# Variants of a minibinder against a DjlA domain protein

The target is a co-chaperone DjlA N-terminal domain-containing protein from Cyanophyceae.

Target sequence: MSDIQQVVPASEFMKKNLGISSAPLEAYLNYGYALLAIAGADGEVSEAEFNWLLNHQRIVGAPEEAIEKYKTFEYKNADLEDLLSKITVDVSNWSKSRTLLYHAIQMARADDSYSLEEQQAVKKAAKLLKVEDDIALALNKLVDAEEALTALRKSLLRTEILA

Starting binder: SPYRMYFETEEQFQSFAKYLLSLTEIEIILRRHAGDDSGEARRKLAELEDIRTRIKAVSASEFDGRSSSLLMELRQRFLAVQQ

All structures and effects here come from a model's predictions of the interface, and none has been measured in the lab.

## Positions along the binder's first helix

The first mutant is I29F. In the starting design, our initial reference, binder I29 lies against target D134, L137 and A138. Predicted binding is much weaker. The model cannot place this mutant reliably, so there are no new contacts to interpret, though a rigid ring may be too bulky for this spot.

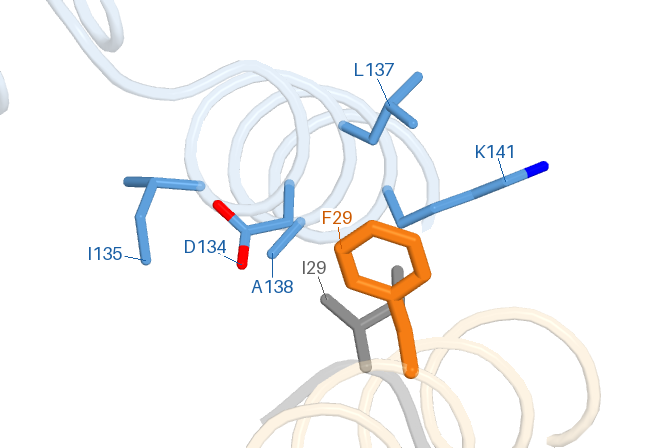
I29F near target D134, I135, L137, A138 and K141, with the old side chain gray, the new one orange and target residues blue. Only one of the repeated predictions is pictured each time, with dashes for its possible hydrogen bonds; some don't hold up in repeat predictions, and the text doesn't count them.

E11D shortens a binder glutamate that only grazes target S155. Predicted binding is about the same, and the reference stays. The aspartate makes no lasting contact, which suggests there is little here to lose.

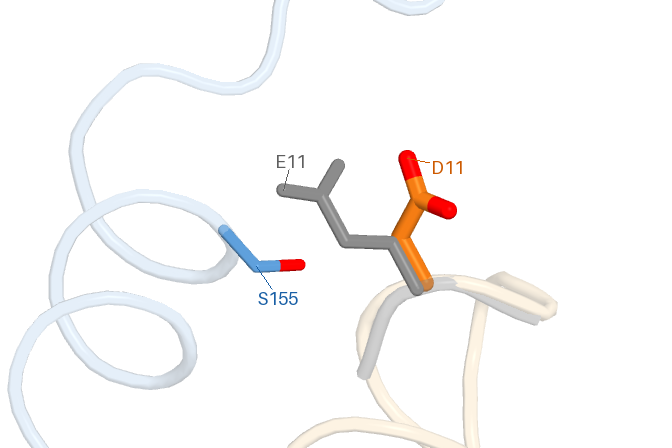
E11D beside target S155.

S15L replaces a small binder serine that rests on target A151 and L152. The change is expected to hurt badly. No dependable bound arrangement emerges. Leucine seems a natural partner for two nonpolar residues, so its particular shape may be the problem.

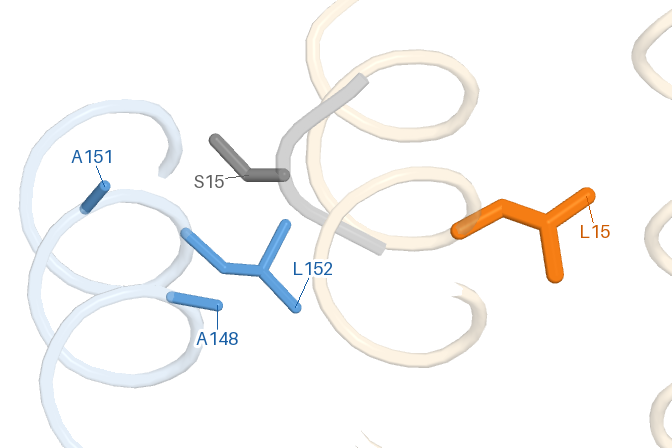
S15L laid onto the reference's pose, with target A148, A151 and L152.

E27A removes a negative charge from a binder position that has no consistent contact with the target. Predicted binding is stronger, and this mutant becomes the reference. The alanine does not engage the target either, so contacts do not explain the gain. Alanine's preference for helices or the altered charge could contribute.

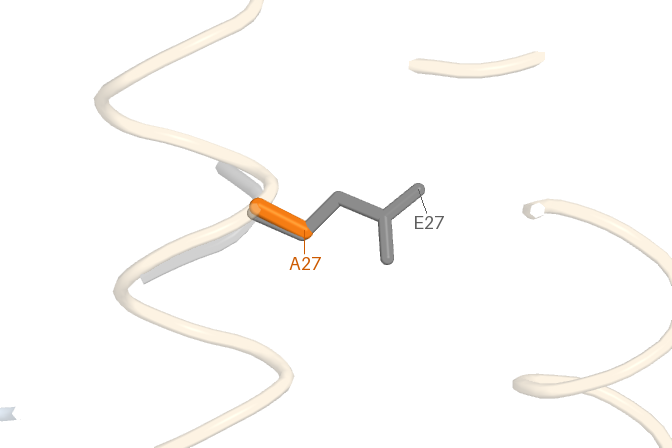
E27A, with no target residue close enough to draw.

With E27A in place, I29K puts a charged side chain where the binder's isoleucine meets target D134, L137 and A138. It is predicted to weaken binding sharply, and the model finds no convincing pose. Lysine could in principle pair with D134, but the cost of burying its charge beside L137 and A138 probably dominates.

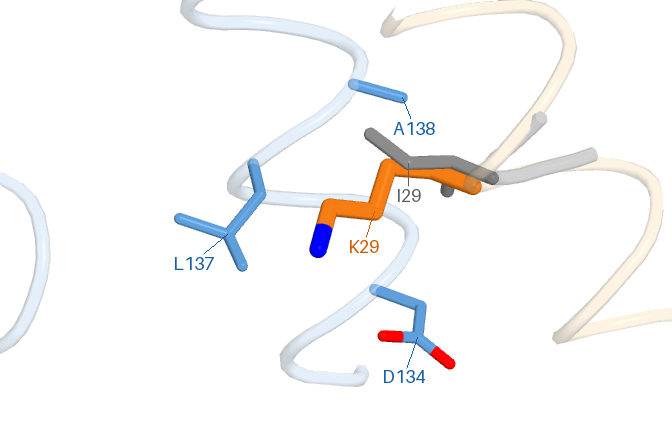
I29K with target D134, L137 and A138.

## The middle and far end of the helix

S22N changes a binder serine that sits against target D144 and A145. It is expected to help, and it joins E27A in the reference. Asparagine keeps both contacts and also reaches target K141, which binder I29 now touches as well. The longer polar side chain plausibly fills the space better while remaining comfortable between two charged residues.

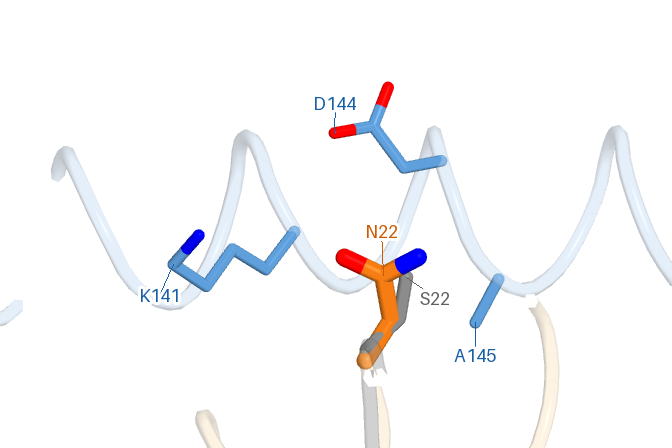
S22N with target K141, D144 and A145.

I29V trims one carbon from the binder isoleucine, which now contacts target D134, L137, A138 and K141. Predicted binding is far weaker. Valine retains D134 and L137 but loses A138 and K141. Since both side chains are nonpolar and branched, isoleucine's extra reach is the likely difference.

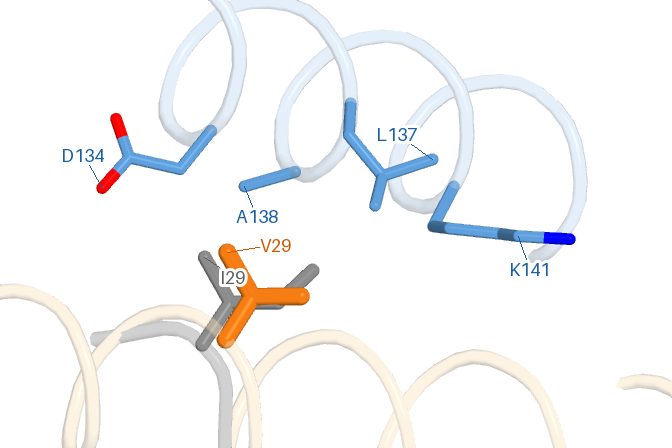
I29V with target D134, L137, A138 and K141.

L23V shrinks a binder leucine that just brushes target A145. The predicted effect is neutral, so the reference keeps leucine. Valine makes the same marginal contact, suggesting that this position contributes little directly to the interface.

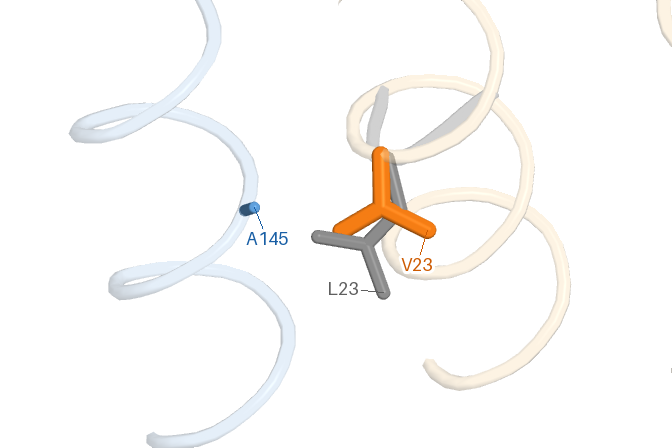
L23V beside target A145.

H33R replaces a binder histidine that hydrogen bonds to target D134 and lies against both D134 and I135. Predicted binding is essentially unchanged, and histidine stays. Arginine keeps the packing and forms salt bridges with target D134 and the loop residue E132. However, it also approaches the positive target R98, and binder I29 loses its contact with K141. These gains and costs may cancel.

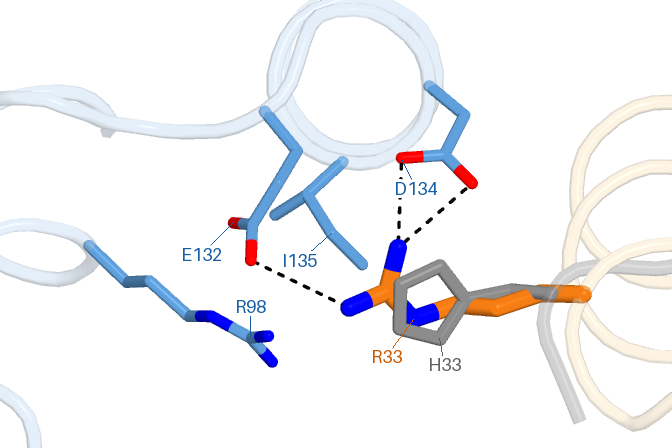
H33R among target R98, E132, D134 and I135.

L30F enlarges a binder leucine that has only a glancing contact with target I135. The change is predicted to weaken binding greatly. Phenylalanine settles against target A138, while binder I29 loses touch with target K141. The ring may be crowding the patch that I29 occupies, so a new contact need not mean a better fit.

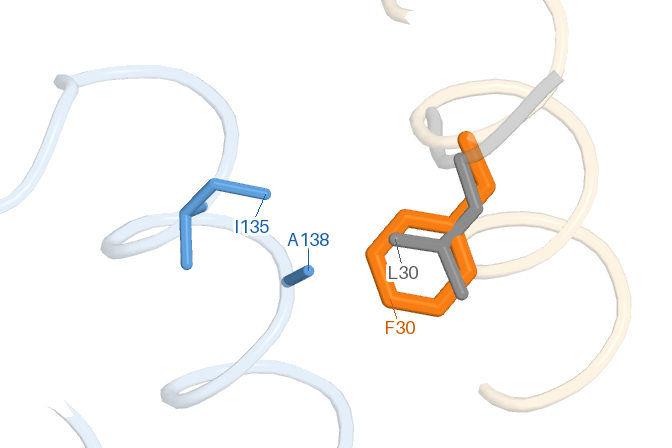
L30F with target I135 and A138.

## Both ends of the contact face

E11D comes up again, now on the reference carrying E27A and S22N, where the binder glutamate still only skims target S155. It is expected neither to help nor to hurt, and is not kept. Aspartate again has no steady partner, consistent with a position at the rim of the interface.

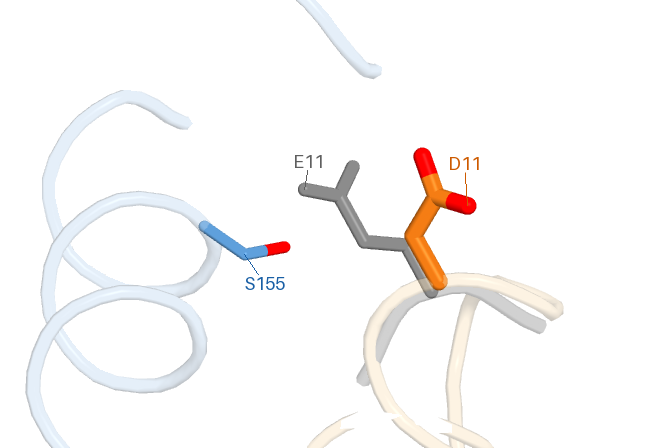
E11D and target S155.

I29F is also repeated on this reference, where binder I29 touches target K141 along with D134, L137 and A138. Predicted binding is much weaker, again without a reliable pose. An aromatic, a charged and a shorter side chain all fare poorly here, which points to a close match between isoleucine and this patch.

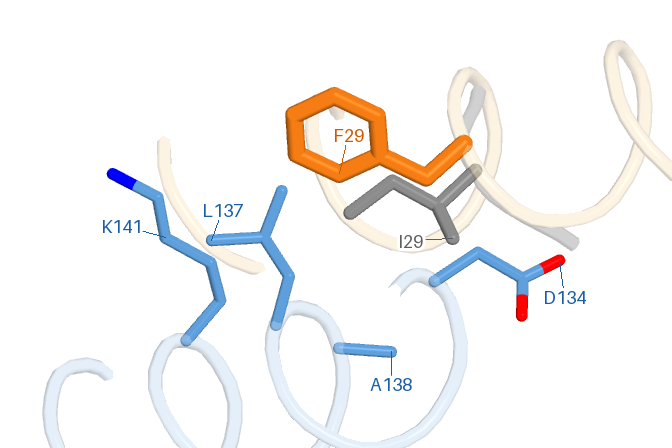
I29F with target D134, L137, A138 and K141.

S15Y puts an aromatic ring in place of the binder serine lying on target A151 and L152. It is predicted to strengthen binding and is carried into the reference. Tyrosine contacts the same two residues, perhaps covering more of their nonpolar surface. Given the result with leucine, hydrophobicity alone is an unlikely explanation. A flat ring may lie along the target helix in a way that a forked side chain cannot.

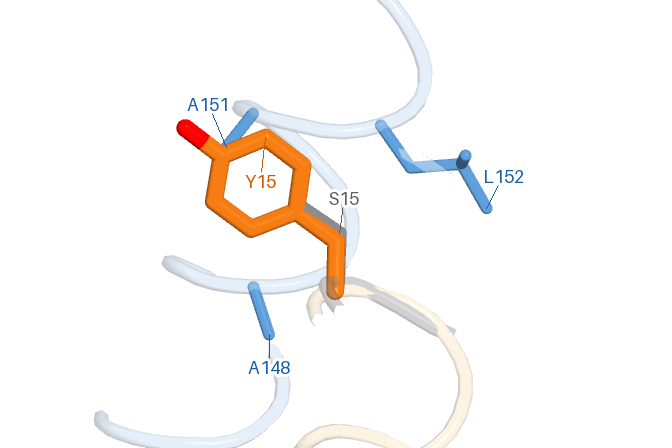
S15Y with target A148, A151 and L152.

Y15W exchanges that binder tyrosine, resting on target A151 and L152, for a larger ring system. Predicted binding holds steady, so tyrosine remains. Tryptophan touches the same pair, which fits the idea that a flat face matters more than tyrosine's hydroxyl or any further bulk.

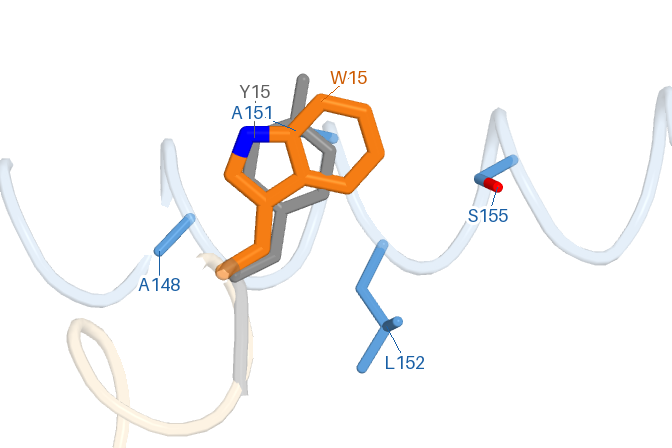
Y15W with target A148, A151, L152 and S155.

H33R returns on the reference containing Y15, where the binder histidine still hydrogen bonds to target D134 and contacts I135. There is no appreciable change in predicted binding, and histidine is retained. Arginine again sits against D134 and I135 and forms salt bridges with target E132 and D134. Repulsion from nearby target R98 may offset those bridges.

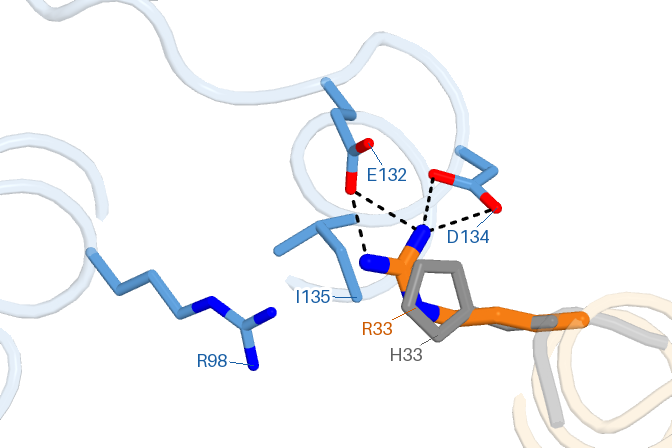
H33R with target R98, E132, D134 and I135.

## The whole interface

The best design of the series carries S15Y, S22N and E27A. Its predicted binding is much stronger than that of the starting design, and its interface is modelled with confidence.

Final binder: SPYRMYFETEEQFQYFAKYLLNLTEIAIILRRHAGDDSGEARRKLAELEDIRTRIKAVSASEFDGRSSSLLMELRQRFLAVQQ

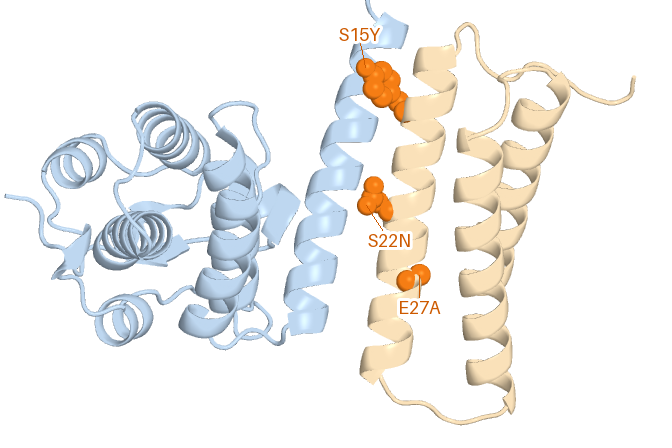
The final complex, with the target pale blue, the binder pale orange and the side chains changed by S15Y, S22N and E27A as orange spheres.

The predictions favor a binder that lays one helix along the target's helical surface from D134 to S155. At one end, binder Q12, Y15 and F16 gather around target L152, and Q12 hydrogen bonds to S155. Further along, binder K18 rests on target A148, and binder Y19 on A145 and L149. Binder E25 forms a salt bridge with target K141, while binder I26 covers A138, K141 and L142. Of these positions only 15 is varied, so the roles of the others rest on the modelled structure alone.

Among the side chains compared, the predictions favor tyrosine or tryptophan at binder position 15, asparagine over serine at 22, alanine over glutamate at 27 and, most clearly, isoleucine at 29. Histidine and arginine serve about equally at 33, where both engage target D134, and the conservative changes at 11 and 23 make little difference. The choices to avoid, all expected to hurt considerably, are leucine at 15, phenylalanine at 30, and phenylalanine, lysine or valine at 29.